The binder covers a surface on a peptidyl-prolyl cis-trans isomerase from Cryomorphaceae, where a helix near the start of the chain and the loop leading into it meet loops and short helical turns from much later in the sequence.

The target sequence: MNWMTKSVLILASLALFSSSCESDVKKQPRTYTQEELLDANRKMVNSESDYIDEYISRNDWKMEKTATGLRYEIYHDTAGPSPTAEMIATVTYRAYLLDSTEVANTAMAGPQQFRIGRDAVISGLHEAVTLLSPGDSARFIMPAYLAYGLTGDKNIPSNAAIFYDLSLVNIQ

The starting binder, a three-helix minibinder of 68 residues: MASFKEKLEKAYERARKNVRESYAKNGEDGAEEMLRILRGQFDMLDDPDVDPEVKERLRKSLFGNPGL

Predicted starting complex, target first:
């Protein structure tokens, strides 16, 4: 049972019991205010943040957290400049859900190139490369809002954090 | 070219499927409550009276930064 399903269930259970002290109260369909809909997002982000921090702890990693919530640890560091917007980054990576399911692997499709700040790749990847220099390898954990969000994608479930083992091969 | 409303509804269908599959794998109740919340959030994206800054935060939650 993954944390995302548990977090969604906890949120839904809290909403269902807001007007009752008893677990036996009949479930009622509910229309939500804009504030409640935004609060549901915040609770999911916070629950995801806790899950990510637990996952990091279980792996004994020493990750940094950026202002956006991206987690990273550079484990192979090579001197050089970091890329900025409009530059083209070339990366290789393996990407996983936090249950270890592999969801992408550039060994199969070849290195990925994208123009930073321009191309349609997840925002976590745009940010991740700005932390690196060519030759660097790093681990990243991207909360769902830096990846595919609540909507998900073809092989990405709803509200999935994604782990990347990524190398910046080149900038141009 | 698909309209914004058409793109939005197609994205909602994908999210609905992903939410239901996640709950089914784990045998958990609560999918219907989550889907009511999800529908409301998608409706806010199409509502001209919702603050654009609020819509941008919702887009991040629903799609990540690449958006719709």
């Amino acid at each position: 049972m993954n944390w995302m399903t548990k977090s969604v269930l906890i949120l839904a259970s809290l909403a269902l019991f807001s007007s009752s002290c008893e677990s036996d109260v009949k479930k009622q369909p509910r229309t939500y205010t804009q504030e409640e809909l935004l609060d549901a997002n915040r609770k999911m982000v916070n629950s995801e943040s806790d899950y990510i921090d637990e996952y990091i702890s279980r792996n004994d990693w020493k990750m940094e957290k950026t202002a956006t919530g991206l987690r990273y640890e550079i484990y192979h560091d090579t001197a050089g400049p970091s890329p900025t917007a409009e530059m083209i980054a070339t990366v290789t990576y393996r990407a996983y859900l936090l249950d270890s399911t592999e969801v992408a692997n550039t060994a199969m499709a070849g290195p990925q190139q994208f123009r930073i700040g321009r191309d349609a790749v997840i925002s976590g990847l745009h940010e991740a490369v700005t932390l690196l220099s060519p030759g660097d390898s790093a681990r990243f954990i991207m909360p769902a809002y830096l990846a595919y969000g609540l909507t998900g994608d073809k092989n990405i479930p709803s509200n999935a954090a994604i782990f990347y083992d990524l190398s910046l091969v080149n900038i141009q | 070219m698909a309209s914004f409303k058409e793109k939005l509804e197609k994205a909602y269908e994908r999210a609905r499927k992903n939410v239901r599959e996640s709950y089914a794998k784990n045998g958990e109740d609560g999918a219907e409550e989550m889907l009511r919340i999800l529908r409301g959030q998608f409706d806010m994206l199409d509502d001209p009276d919702v603050d654009p800054e609020v819509k941008e935060r919702l887009r991040k939650s629903l799609f990540g930064n690449p958006g719709l």

Every structure and binding effect described here is computed, and none has been measured.

At the outset, the binder's second and third helices lie against target Gln34, Leu37, Leu38 and Asn41. Its first helix and the end of its third meet the loop carrying target Leu150 and Thr151. Each variant mutates the running best, which is initially the starting binder.

The first variant, Ala11 to Arg with Gly64 to Asp, is predicted to be a far worse binder, with no reliable placement on the target. Binder Ala11, in the first helix, only grazes target Thr151, and Gly64, in the tail, skims target Tyr145, Tyr148 and their neighbours. Either larger, charged side chain could be hard to accommodate.

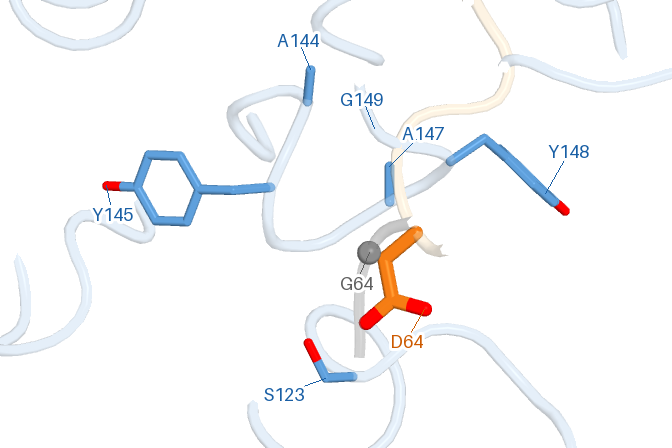
Gly64 to Asp overlaid on the earlier pose near target Tyr145 and Tyr148, with the old residue gray, the new one orange and the target blue. Each close-up shows one of several predicted models, with close polar atoms joined by dashes; the text goes by what most predictions agree on, which may be fewer bonds.

Asp29 to Glu with Leu62 to Asp appears to compromise binding severely in the model, leaving no dependable pose. Binder Asp29 has no lasting target contact. Leu62, at the end of the third helix, rests on target Leu150 and hydrogen-bonds through its backbone to Leu150 and Thr151. A carboxylate against that leucine is the likelier problem.

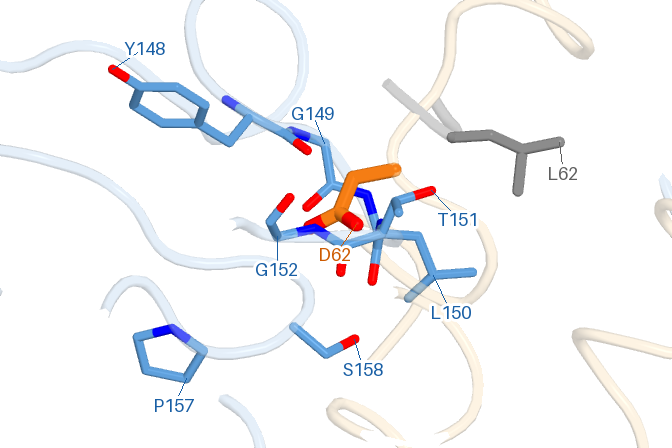
Leu62 to Asp overlaid on the earlier pose, with target Leu150 and Thr151.

With Asn65 to Tyr and Pro66 to Val in place, the target is predicted to be engaged far less well, and the docking becomes uncertain. In the starting tail, Asn65 brushes target Ser123 and Pro66 leans on target Ile122. Losing proline's rigidity or adding a bulky ring might unsettle the tail, but these light contacts hardly explain so large a drop.

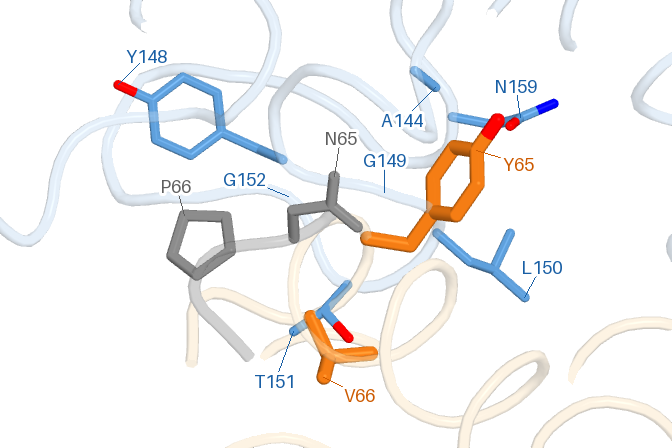
Asn65 to Tyr and Pro66 to Val overlaid on the earlier pose, with target Tyr148 through Gly152.

Versus the running best, Asn18 to Phe with Leu58 to Ile is expected to bind worse. Binder Ile58 keeps the leucine's contacts with target Leu38 and Asn41. Phe18, in the first helix, still touches target Ser158 but cannot make the asparagine's hydrogen bond to the target Thr151 backbone. That is a plausible cost, though binder Ile37 and Pro66 also lose packing.

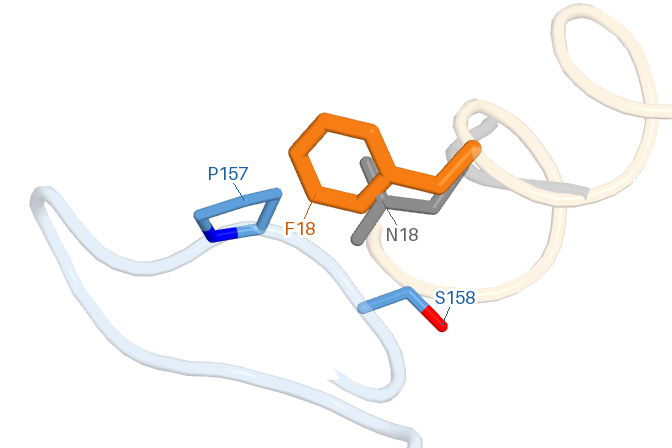
Asn18 to Phe beside target Pro157 and Ser158, with the old binder overlaid on the new pose.

For Glu33 to Asn with Gln41 to Lys, modelled engagement falls sharply, and no trustworthy complex emerges. Both positions are in the binder's second helix, where Glu33 hydrogen-bonds to target Tyr32 and Gln41 to the backbone of target Leu37. Asparagine may be too short for the former, while lysine brings a charge next to a hydrophobic residue.

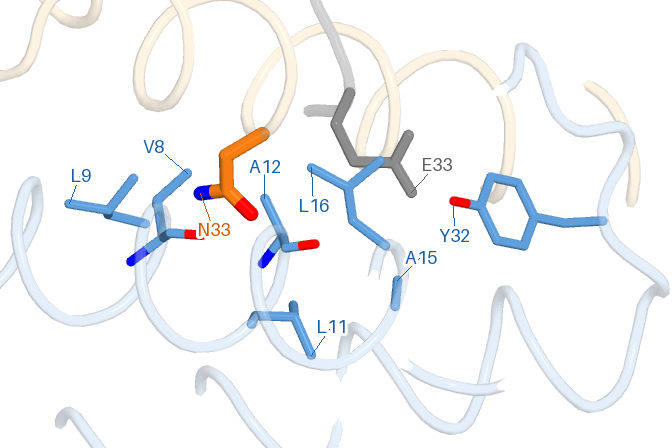
Glu33 to Asn overlaid on the earlier pose, with target Val8, Ala12 and Tyr32.

Glu28 to Leu, together with the same Gln41 to Lys, gives a predicted worse binder. Binder position 28 makes no stable contact before or after. Lys41 stays against target Leu37 but trades the backbone hydrogen bond for one to target Asn41. The pose shifts, losing packing on target Pro29, Tyr32 and Leu38. Lysine is common to this loss and the last, which makes it suspect.

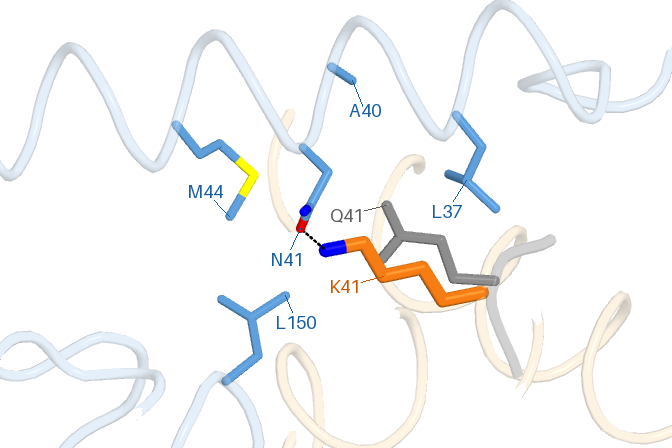
Gln41 to Lys among target Leu37, Asn41, Met44 and Leu150.

Met34 to Ile with Asn65 to Leu appears to compromise binding in the prediction. Binder residue 34, in the second helix, leaves target Met44 for target Val8, Leu11 and Ala12, and binder Glu33 stops packing against target Tyr32. Leu65 gains a backbone hydrogen bond with target Ser123, but the new contacts apparently do not repay what is lost.

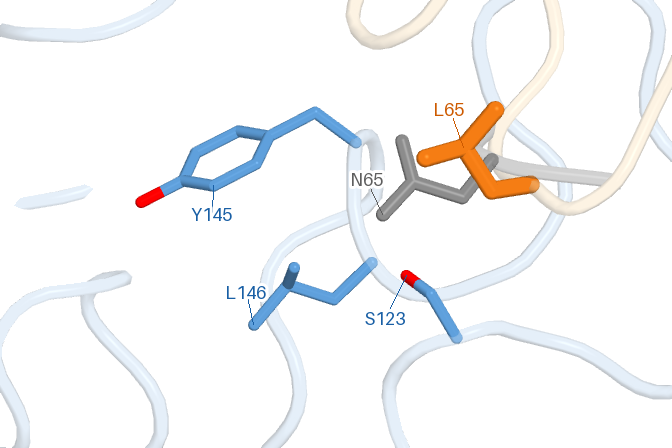
Asn65 to Leu near target Ser123, Tyr145 and Leu146.

With Met44 to Ser and Phe63 to Lys in place, predicted binding is far poorer and the binder finds no convincing seat. Binder Met44, late in the second helix, spans target Gln34, Leu37 and Leu38, while Phe63 in the third covers target Thr151. Serine is too small to fill the same space, and lysine is a poor substitute for a ring, so either could be responsible.

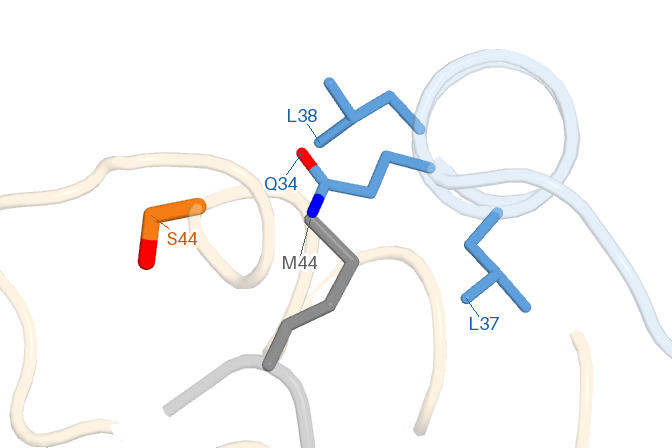
Met44 to Ser overlaid on the earlier pose, with target Gln34, Leu37 and Leu38.

Versus the running best, Asn18 to Lys with Met44 to Asn is computed to bind far worse, again without a well-defined complex. The pair replaces the amide that bonds to the target Thr151 backbone and puts a polar group against target Leu37 and Leu38. Both polar replacements of binder Met44 accompany large losses, suggesting a need for hydrophobic bulk, although neither is tested alone.

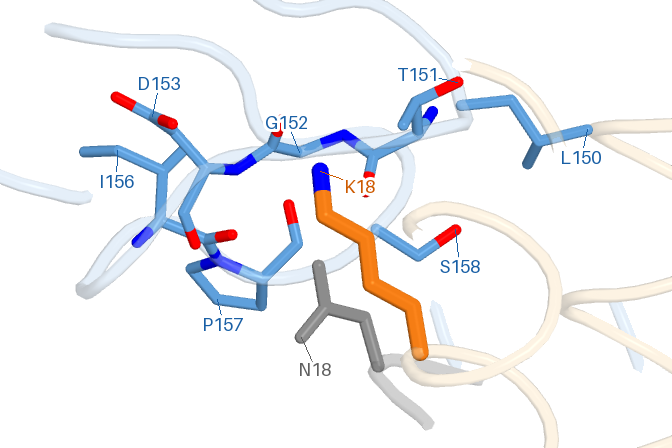
Asn18 to Lys overlaid on the earlier pose, with target Thr151 and Ser158.

For Arg36 to Asp with Gln41 to Met, predicted engagement strengthens greatly, and this variant becomes the running best. In the second helix, binder Arg36 lay against target Pro29, whereas Asp36 sits against target Arg30 and Tyr32, where a negative charge may be more welcome. Met41 gives up the hydrogen bond to target Leu37 and settles on target Asn41. An uncharged, flexible side chain plausibly suits this spot near the target's leucines, but the gain belongs to the pair.

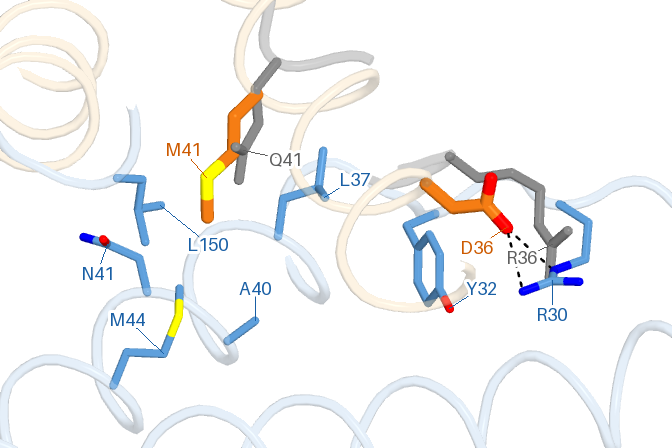
Arg36 to Asp and Gln41 to Met, with target Arg30, Tyr32, Leu37 and Asn41.

Tyr23 to Leu with Leu62 to Tyr, made on this new background, is predicted to be a far worse binder. Binder residue 23, in the first helix, moves from target Thr5 to Val8. Tyr62 retains the contact with target Leu150 and the backbone pairing, but loses a further hydrogen bond to target Thr151, and binder Asp36 comes off target Arg30. The ring may be too large for the leucine's place.

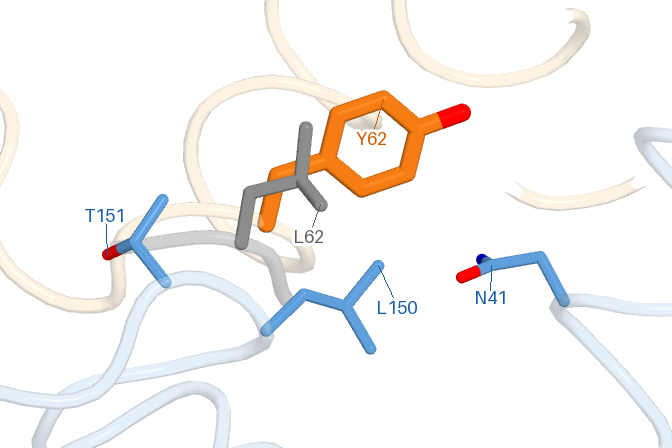
Leu62 to Tyr beside target Asn41, Leu150 and Thr151.

Glu28 to Tyr with Gly64 to Met appears to weaken binding in the model. In the running best, binder Glu28 hydrogen-bonds to target Asn2 and Thr5, and the Gly64 backbone to target Ser123. Both interactions go. Met64 instead nestles against target Ala120, Ile122 and Tyr148, which seems insufficient compensation.

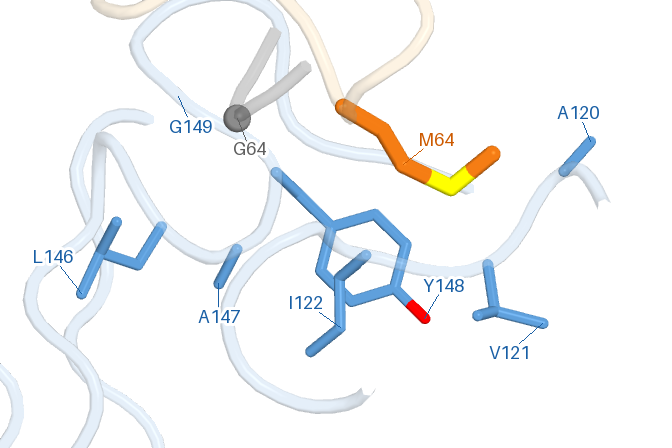
Gly64 to Met near target Ala120, Ile122 and Tyr148.

With Lys60 to Ile and Asn65 to His in place, the target is predicted to be engaged about as well as by the running best, so neither is kept. Both original residues only graze the target. Binder Ile60, in the third helix, now meets target Tyr145, while His65 lies on target Val121 and Ile122 and hydrogen-bonds to the Val121 backbone. The contacts do not explain why these additions bring no gain.

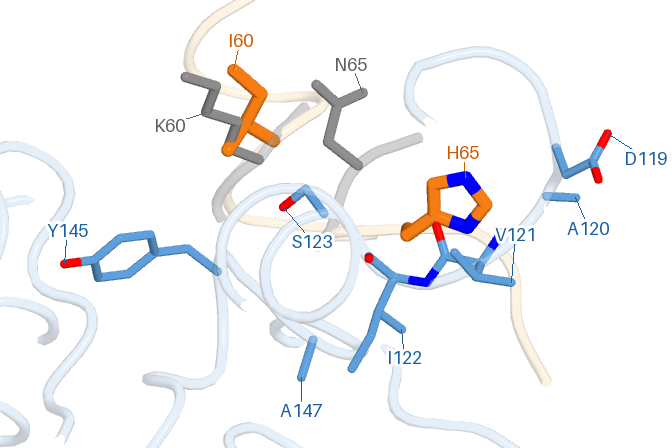
Asn65 to His and Lys60 to Ile, with target Val121, Ile122 and Tyr145.

Versus the running best, Arg14 to Asp with Leu62 to Tyr is expected to bind far worse. Binder Arg14 reaches from the first helix to target Thr151, a contact the short aspartate loses. Tyr62 holds on to target Leu150 but no longer hydrogen-bonds to Thr151, and binder Met44 and Leu58 lift off target Leu38. The repeated loss with tyrosine suggests that leucine's size matters as well as its hydrophobicity.

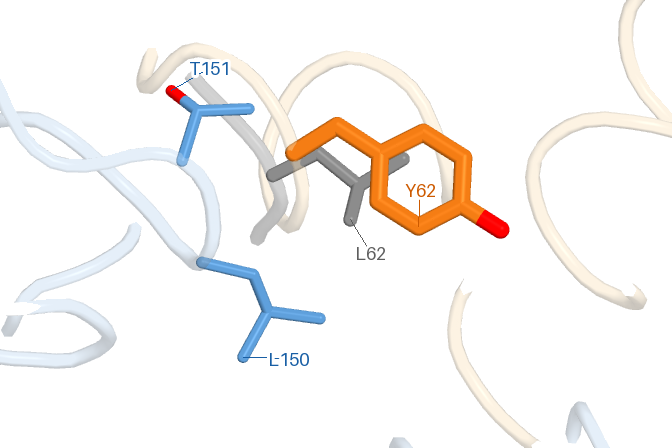
Leu62 to Tyr against target Leu150 and Thr151.

For Asp36 to Leu with Ser61 to Ala, modelled engagement persists about unchanged, and the running best stands. Binder Leu36 touches target Arg30 and Tyr32 as the aspartate did. Ala61, in the third helix, drops the serine's hydrogen bond to target Asn41 but keeps the backbone bond with target Leu150. Unless the two effects cancel, neither the negative charge nor the hydroxyl is essential.

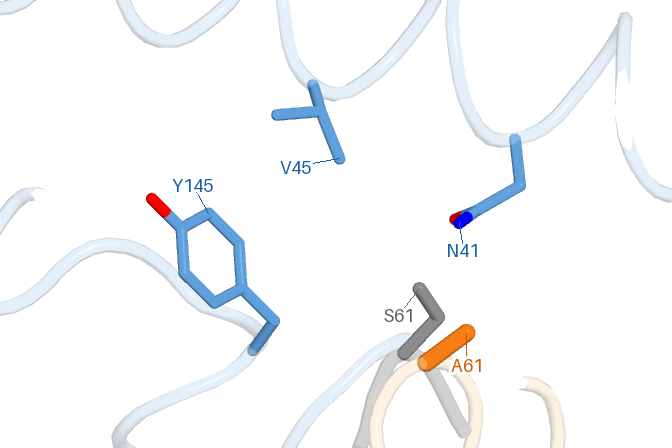
Ser61 to Ala near target Asn41, Val45 and Tyr145.

Leu58 to Val with Ser61 to Glu makes a predicted far worse binder, whose position on the target cannot be pinned down. Valine shortens the side chain that reaches target Leu38 and Asn41. Glutamate adds length and charge where the binder's backbone pairs with target Leu150. Given the apparent tolerance of alanine, binder position 61 may mainly need to be small.

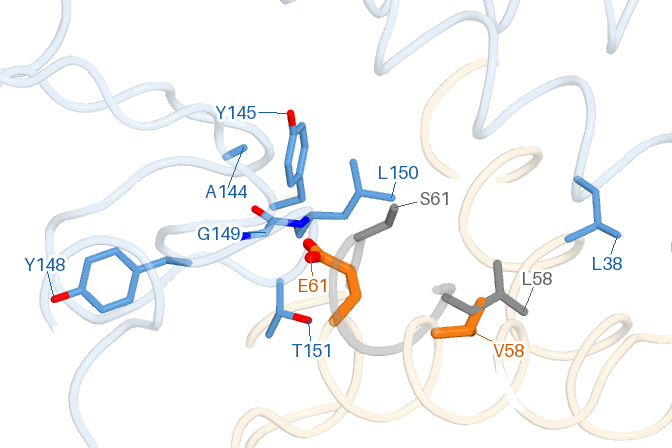
Ser61 to Glu and Leu58 to Val overlaid on the earlier pose, with target Leu38, Tyr145 and Leu150.

Leu62 to Arg with Pro66 to Leu appears to undermine binding severely in the prediction, with no credible docking. Binder Pro66 only skims target Ala120 and Ser123 in the running best, so suspicion falls mainly on placing arginine against target Leu150. The proline may still help shape the tail.

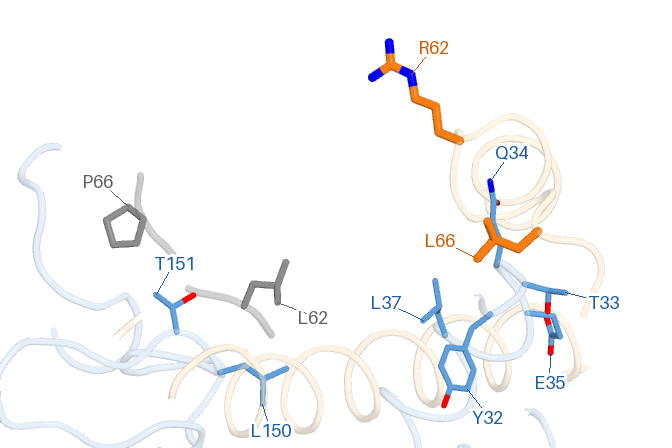
Leu62 to Arg and Pro66 to Leu overlaid on the earlier pose, with target Leu37, Leu150 and Thr151.

With Ala15 to Gly and Val54 to Thr in place, the target is predicted to be engaged better, and both mutations are kept. Binder Thr54, in the third helix, rests on target Leu38 as the similarly shaped valine did. Gly15 largely gives up the alanine's contact with target Thr151. Meanwhile binder Arg14 gains a hydrogen bond to the target Gly152 backbone and contact with Asp153, and binder Val19 reaches target Leu150, although some packing on target Leu38, Ala40 and Met44 is lost. Removing the methyl may let the first helix settle against the loop, but neither mutation is tested alone.

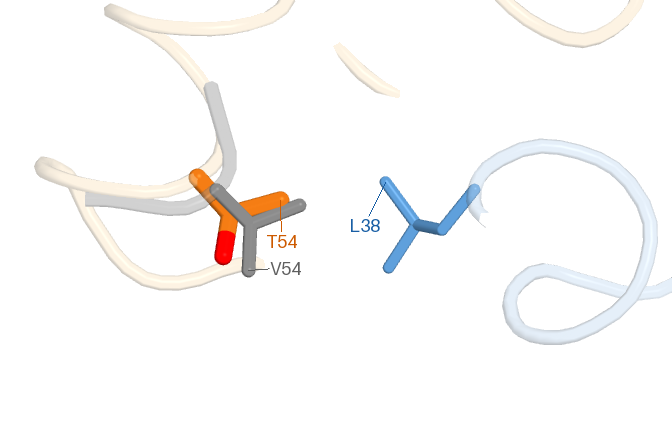
Val54 to Thr beside target Leu38.

That variant is the best overall. It carries Ala15 to Gly, Arg36 to Asp, Gln41 to Met and Val54 to Thr, has a confidently modelled interface, and is predicted to bind far better than the starting design.

Its sequence: MASFKEKLEKAYERGRKNVRESYAKNGEDGAEEMLDILRGMFDMLDDPDVDPETKERLRKSLFGNPGL

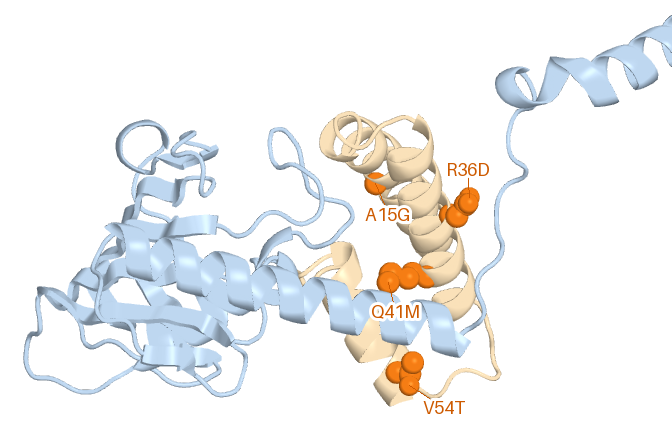
The final complex, with the target pale blue, the binder pale orange and the side chains that differ from the start as orange spheres.

As far as paired mutations can tell, the predictions favor a binder that holds both the target's Leu150 and Thr151 loop and its Leu37 and Leu38 helix. At the loop, they favor binder Leu62 with its backbone hydrogen bonds, a small residue at 61 and phenylalanine at 63. From the first helix, they favor the reach of Arg14 and the amide of Asn18, and accept glycine at 15. Along the target helix, they favor methionine at binder positions 41 and 44, leucine at 58, and threonine or valine at 54. Binder position 36 can meet target Arg30 and Tyr32 with aspartate or leucine, and the tail seems best left with Gly64 and Pro66.

The substitutions to avoid, on these predictions, are a charge or a tyrosine at binder position 62, lysine at 41, a short polar residue at 44 and glutamate at 61. Extra contacts from the tail bring no predicted gain in these variants, so the safer course is to preserve the central hydrophobic packing and the hydrogen bonds to the target's loop.